Student: How does a minibinder grip a site that mixes oily side chains, exposed backbone and positive charges? The target is a GRAM domain-containing protein from Gordonia.

Target sequence: MSDDSPLATWQAARSMGKMAVPGELQLTRTHVIFEPKSKRAAGARFSVRLSFVAAVGTAPGTGKFFSGGKRERLCVTLGDGSEWLFVMGGLDDVTQRIRERLGGQR

Starting binder: DDYNPFSFEEAERASNEKLEELLDEGEERYGELSEEKRERLEDAGLAVLFYLYFGMEFDSLEEMMEMYRKIMEELIDSGDPDKVIDKYNN

Folding the sequences together gives this model.
Amino acid sequence: MSDDSPLATWQAARSMGKMAVPGELQLTRTHVIFEPKSKRAAGARFSVRLSFVAAVGTAPGTGKFFSGGKRERLCVTLGDGSEWLFVMGGLDDVTQRIRERLGGQR
Amino acid sequence: DDYNPFSFEEAERASNEKLEELLDEGEERYGELSEEKRERLEDAGLAVLFYLYFGMEFDSLEEMMEMYRKIMEELIDSGDPDKVIDKYNN
């Protein structure tokens, strides 16, 4: 079995529905992964290949407490235009690390 | 910058301790919680921790924990936690 251990991890809450789901955002050599902390939130798990990530940046907070708060959120934009949003700290670090892995021509 | 003057680990520890205290108090007031309800409140407590720590700014851990207590008491006391969530999202 091959080992695709994370290169970096961050505490993050995936912004979805009325209440974001706490978990861990992970960057591997090939994927961006979100692992929920709670077994009951397994449906919030997310895993995409870096080759399918079109962009990474920030999106404004919702201004609403449970859905996204006041601070900027991480925004991962996929090749189909969908956006995945995360409430987390260290936005400059996570953005830079993911962009480095995206590197090269688009 | 928007950082808090205390670490996430300090906030996490304080939140976990407070949640246990509030759940015990809730059980004294309302009777023993089912395992399902207790688990839901634990999940909600973790979400509230993330929103307070990463989504807001506090001058001290005590200030954050006062808000944590207020929100979690409402969730524990509520027969309809979705109404509490909607209240804070308005």

Tutor: It must cover the oily surface without stranding polar groups away from water. All structures and binding effects here are computed, not measured, and may be mistaken.

Student: Binder Asp86, on helix 4, forms a salt bridge with target Lys18. What happens to binding with Asp86 to Val?

Tutor: It is predicted to fall sharply, and no reliable pose emerges. Valine cannot pair with lysine, which may explain the loss.

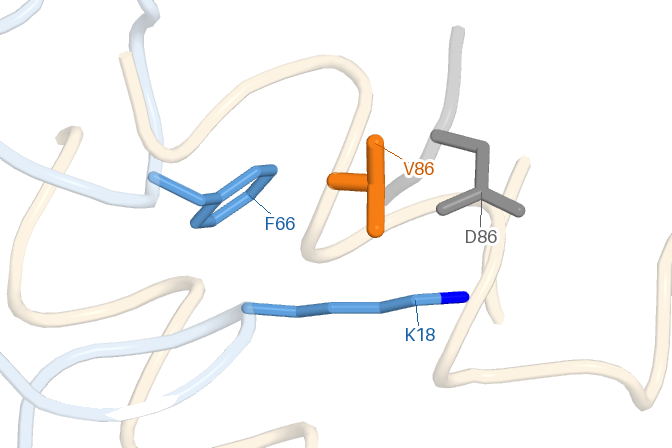
Asp86 to Val overlaid on the earlier pose, with the old side chain gray, the new orange, and target Lys18 and Phe66 blue. These views use one predicted model apiece and draw its polar contacts as dashes; the text goes by what most predictions agree on, which may be fewer bonds.

Student: On helix 2, Phe50 touches target Gln11, Ala12, Ala13, Pro22 and Lys37, while Tyr51 lies against target Ala20 and Phe65 through Gly68, hydrogen-bonding to backbone. Do Phe50 to Tyr and Tyr51 to Lys make a stronger binder or a weaker one?

Tutor: A weaker one, as modelled. Tyr50 hydrogen-bonds to target Gln11, but Lys51 loses the backbone bonds and contact with target Phe66. A charge may suit that oily patch poorly, though this mutant cannot separate the swaps.

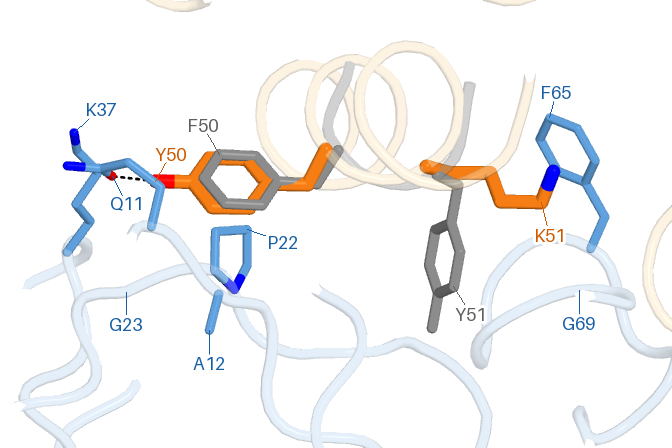
Phe50 to Tyr and Tyr51 to Lys, with target Gln11, Pro22 and Phe65.

Student: Loop residue Tyr3 grazes target Arg71, and Ala47 on helix 2 meets target Met19 and Pro22. Does Tyr3 to Trp with Ala47 to Met favor or disfavor binding?

Tutor: Neither, by prediction. Trp3 has no lasting contact, and Met47 additionally reaches target Phe66 without evident benefit.

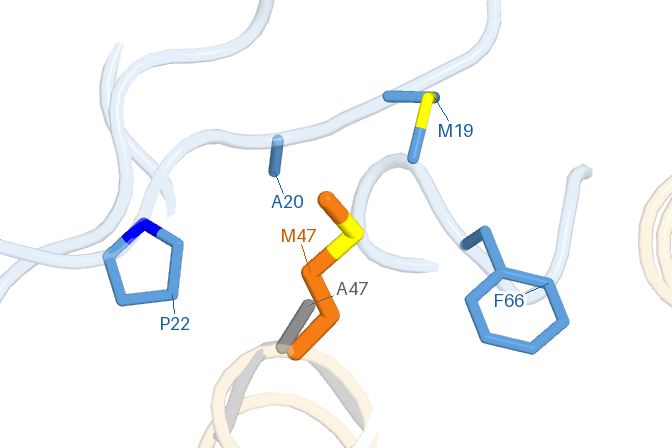
Ala47 to Met, with target Met19, Pro22 and Phe66.

Student: Loop residue Asp2 makes a backbone hydrogen bond to target Arg71, and Phe54 on helix 2 covers target Gln11, Met88 and Gly89. Where does Asp2 to Gln with Phe54 to Glu stand?

Tutor: Behind the start in predicted binding. Gln2 disengages, and Glu54 trades the ring's packing for a backbone bond to target Arg71. Lost nonpolar cover plausibly contributes.

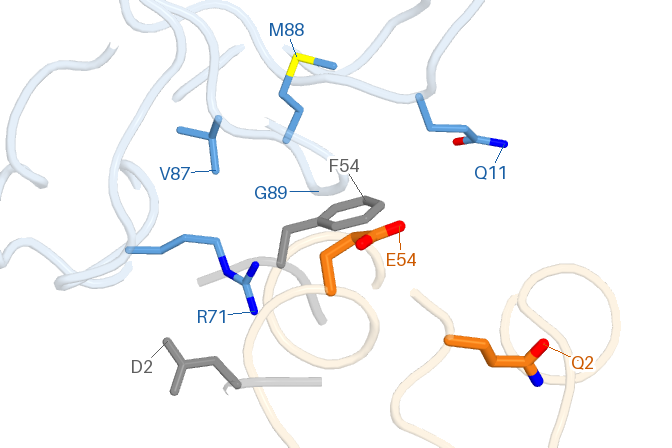
Phe54 to Glu and Asp2 to Gln, with target Gln11, Arg71 and Met88.

Student: Asp43, on helix 2, hydrogen-bonds to target Ser38 and pairs with target Arg40. Briefly: Asp43 to Tyr plus Phe54 to Asn, and binding?

Tutor: Severely impaired in the prediction, with no dependable pose. Removing both a salt bridge and an aromatic contact may be too much.

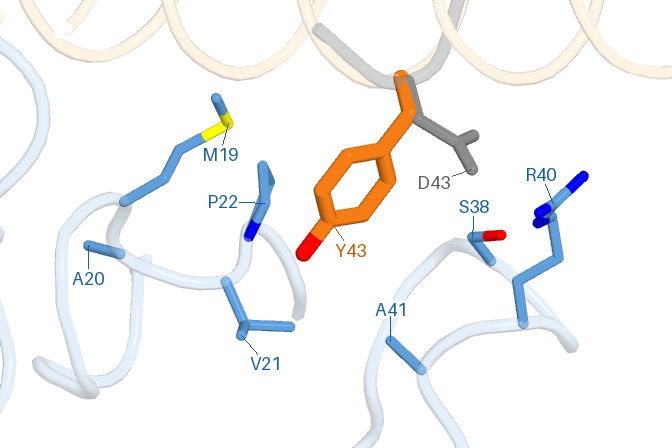
Asp43 to Tyr, with target Ser38 and Arg40.

Student: Terminal Asp1 has no lasting contact, and Phe50 still rests on the target's Gln11 strand. Does Asp1 to Ser with Phe50 to Tyr strengthen binding?

Tutor: Yes, stronger binding is predicted, and this becomes the working design. Ser1 stays unengaged, while Tyr50 keeps most of the packing and hydrogen-bonds to target Gln11. That bond may help, though neither swap is isolated. The earlier loss with Tyr50 now points toward Lys51.

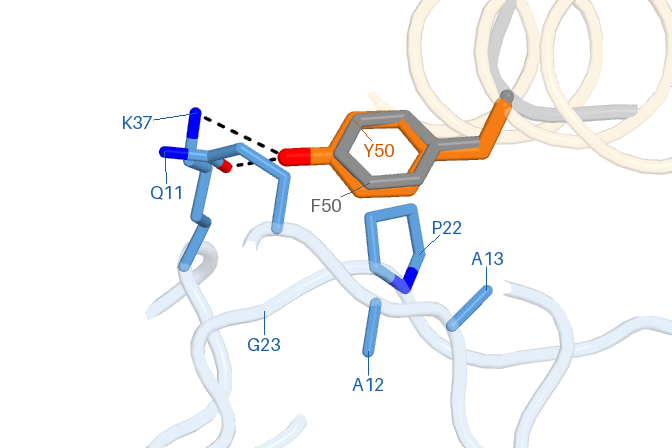
Phe50 to Tyr, with target Gln11, Ala13 and Pro22.

Student: Phe8 on helix 1 leans on target Gln11, and Met67 on helix 3 brushes target Phe65. What happens with Phe8 to Thr and Met67 to Asp?

Tutor: Predicted binding goes down. Thr8 scarcely reaches its partner and Asp67 has none, so either swap could be costing useful packing.

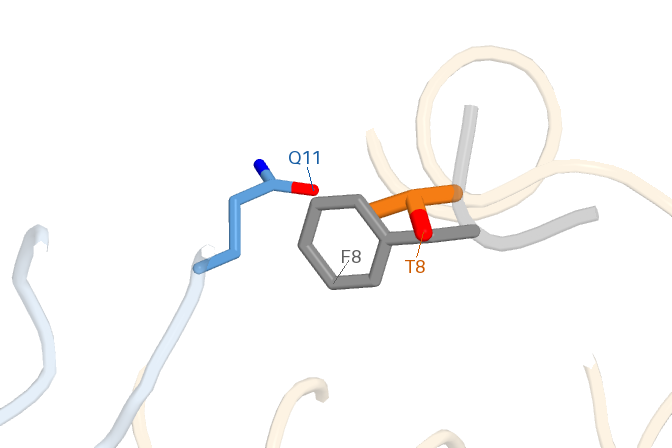
Phe8 to Thr, with target Gln11.

Student: Ala44 on helix 2 grazes target Met19. Asn89 on helix 4 touches target Lys64 and hydrogen-bonds to the backbone of target Phe65 and Phe66. Is Ala44 to Ser with Asn89 to Ile stronger or weaker?

Tutor: Weaker, as computed. Ser44 changes little, but Ile89 only touches target Phe65, and binder Tyr88 loses target Phe66. The missing amide may have anchored this end.

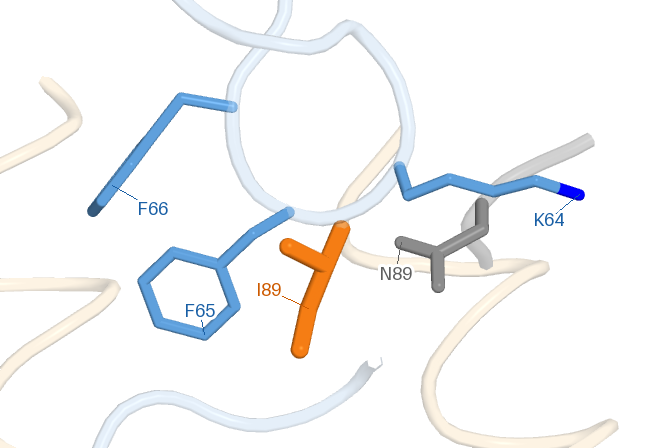
Asn89 to Ile, with the old binder overlaid on the new pose beside target Lys64, Phe65 and Phe66.

Student: Glu12 on helix 1 now pairs with target Lys37, and Phe54 still covers target Gln11, Met88 and Gly89. Do Glu12 to Arg and Phe54 to Tyr favor binding?

Tutor: They are expected to disfavor it. Tyr54 keeps the same neighbors, while Arg12 loses the salt bridge. Charge reversal is a plausible cause, although the added hydroxyl could also cost something.

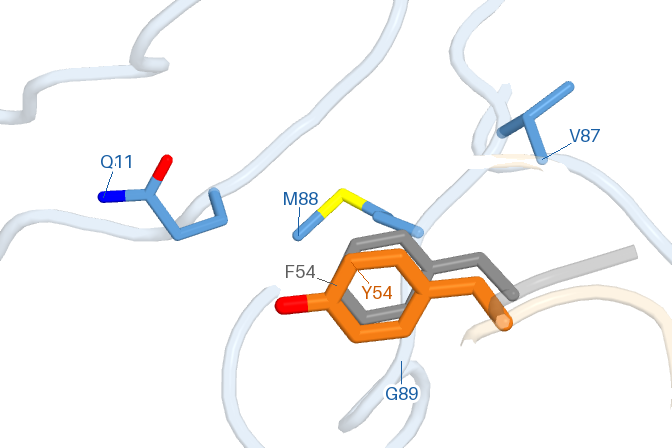
Phe54 to Tyr, with target Gln11, Met88 and Gly89.

Student: Leu19 on helix 1 has no regular target partner, and Ala44 only brushes target Met19. Where does Leu19 to Ala with Ala44 to Val stand?

Tutor: Ahead in predicted binding, so both join the working design. Binder Ala19 stays unengaged, and Val44 nestles against target Met19 and Phe66. It may fill an oily gap, though some packing is lost elsewhere and neither swap appears alone.

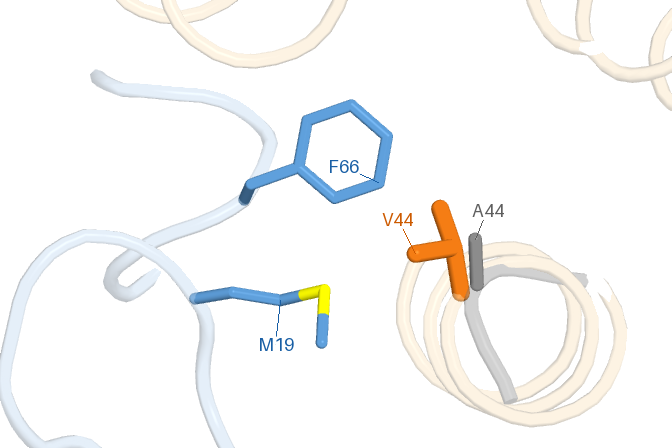
Ala44 to Val, with target Met19 and Phe66.

Student: Ala47 sits against target Met19 and Pro22. Briefly: Ala47 to Phe?

Tutor: It greatly impairs predicted binding, despite also reaching target Ala20 and Phe66. Flexible methionine appears tolerable in the earlier mutant, so a rigid ring probably crowds this space.

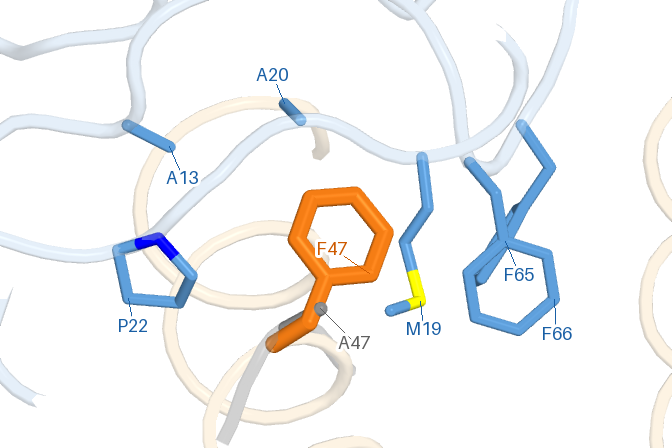
Ala47 to Phe, with target Met19, Ala20, Pro22 and Phe66.

Student: Tyr50 now spans the target's Gln11 strand and Pro22, hydrogen-bonding to target Gln11, Lys37 and Gly23. Does Tyr50 to Asn strengthen binding?

Tutor: No, modelled binding weakens. Asn50 only bonds to the backbone of target Ala12 and touches Ala13 beside it. A small amide apparently cannot replace the broad ring.

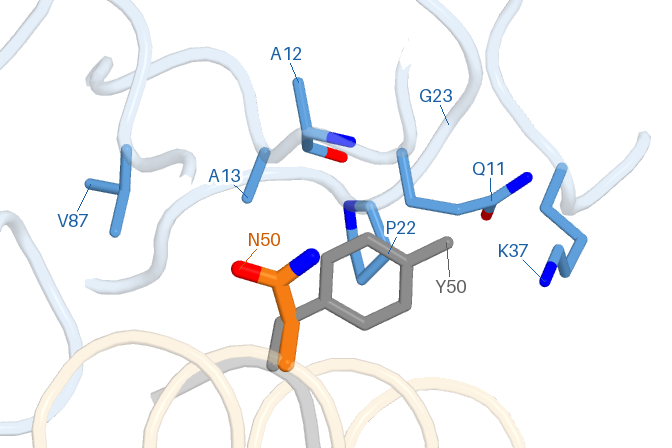
Tyr50 to Asn, with target Gln11, Ala12, Ala13 and Pro22.

Student: Tyr51 now touches target Ala20, Val87 and Phe65 through Gly69, with hydrogen bonds to that stretch's backbone. What happens with Tyr51 to Leu?

Tutor: Predicted binding rises greatly, and the working design takes this swap. Leu51 touches just target Phe65, Phe66 and Val87. Leucine probably fits that oily hollow better, and tyrosine's hydrogen bonds may not repay the cost of burying its hydroxyl.

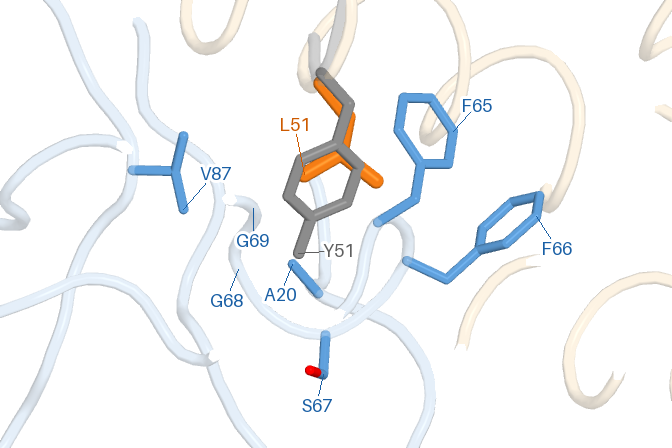
Tyr51 to Leu, with target Phe65, Phe66 and Val87.

Student: Leu51 occupies that hollow, and Glu39 on helix 2 pairs with target Arg40. Is Glu39 to Gln with Leu51 to Phe stronger or weaker?

Tutor: Weaker, by prediction. Gln39 keeps contact but loses the salt bridge, while Phe51 spreads onto target Ala20, Gly68 and Gly69, much like tyrosine. Lost charge, excess bulk or both could be responsible.

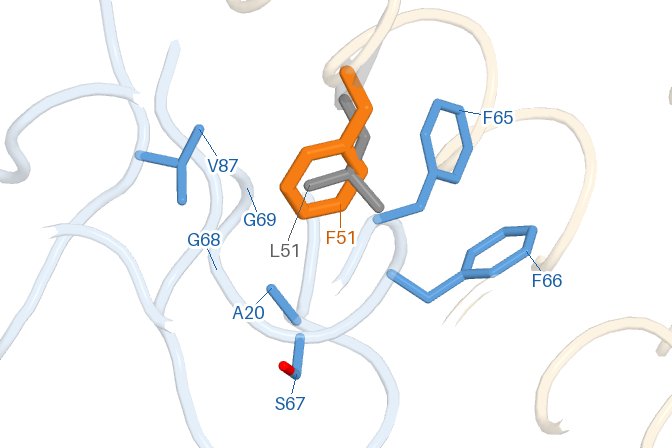
Leu51 to Phe, with target Ala20, Phe65, Phe66 and Val87.

Student: Ile71 on helix 3 rests on target Phe65. Does Ile71 to Tyr favor or disfavor binding?

Tutor: Neither, as modelled, so isoleucine stays. Tyr71 keeps that partner while nearby contacts shuffle, suggesting room for either side chain.

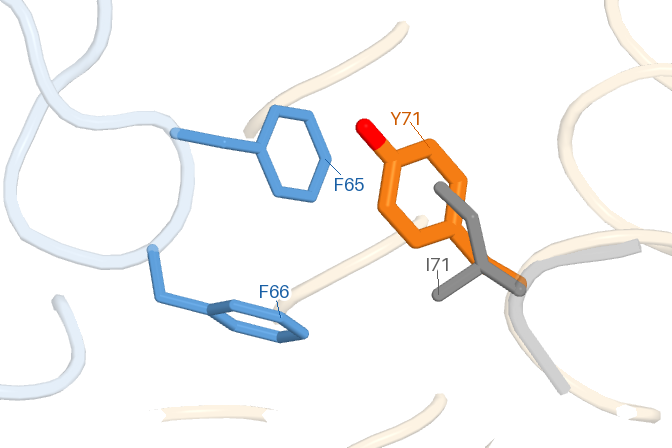
Ile71 to Tyr, with target Phe65 and Phe66.

Student: Loop residue Glu57 forms a salt bridge with target Arg71. Where does Glu57 to Asp stand?

Tutor: Level with the working design in predicted binding, so glutamate stays. The shorter acid keeps the bridge, so length seems unimportant here.

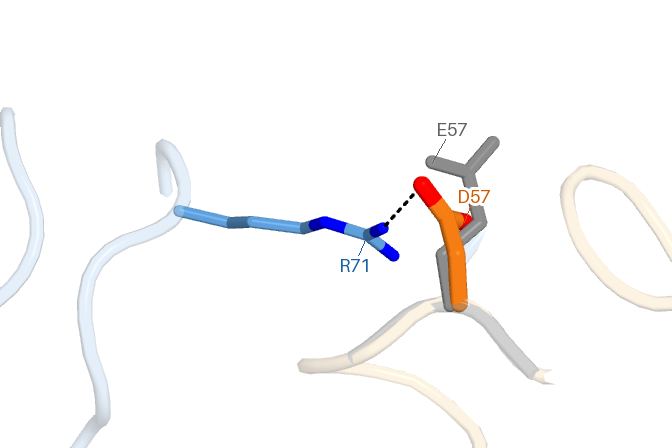
Glu57 to Asp, with target Arg71.

Student: On helix 2, Leu46 touches target Pro22 and Lys37, and Gly55 makes a backbone bond to target Arg71. Do Leu46 to Glu and Gly55 to Asp strengthen binding?

Tutor: No, predicted binding is about the same, and neither is kept. Glu46 adds a salt bridge to target Lys37, and Asp55 bonds to the target backbone from Gly69 to Arg71. The cost of stripping water from these acids may cancel the gains.

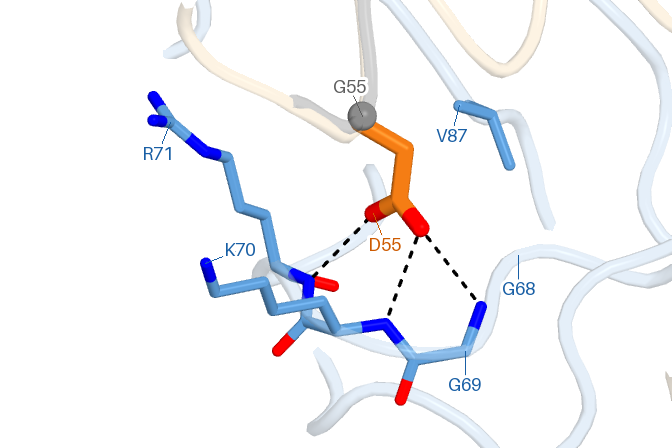
Gly55 to Asp, with target Gly69, Lys70 and Arg71.

Student: Which design is best overall?

Tutor: The one carrying Asp1 to Ser, Leu19 to Ala, Ala44 to Val, Phe50 to Tyr and Tyr51 to Leu. It is predicted to bind far better than the start, with a confidently modelled interface.

Final binder: SDYNPFSFEEAERASNEKAEELLDEGEERYGELSEEKRERLEDVGLAVLYLLYFGMEFDSLEEMMEMYRKIMEELIDSGDPDKVIDKYNN

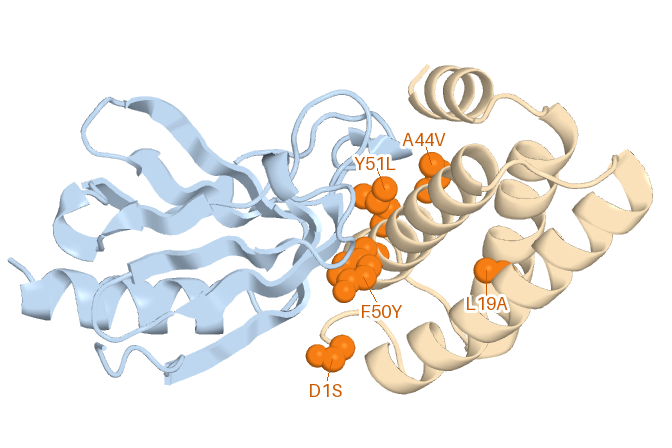
The final complex, with the target pale blue, the binder pale orange and side chains that differ from the start as orange spheres.

Student: What does this target want from a binder?

Tutor: The predictions favor a close-fitting, mostly nonpolar face on helix 2. That means leucine at 51 against target Phe65, Phe66 and Val87, tyrosine at 50 along the target's Gln11 strand, and a small or flexible residue at 47. Paired swaps also suggest valine at 44, phenylalanine at 8 and 54, and asparagine at 89 to bond with target backbone.

Around that core, they favor acids facing the target's positive charges, most clearly Asp86 opposite target Lys18, and probably Glu12 opposite target Lys37 and Glu39 and Asp43 opposite target Arg40. They argue against removing those acids, shrinking the ring at 50, or placing a ring at 47, and against tyrosine, and perhaps any ring or charge, at 51. Extra contacts alone do not promise better predicted binding.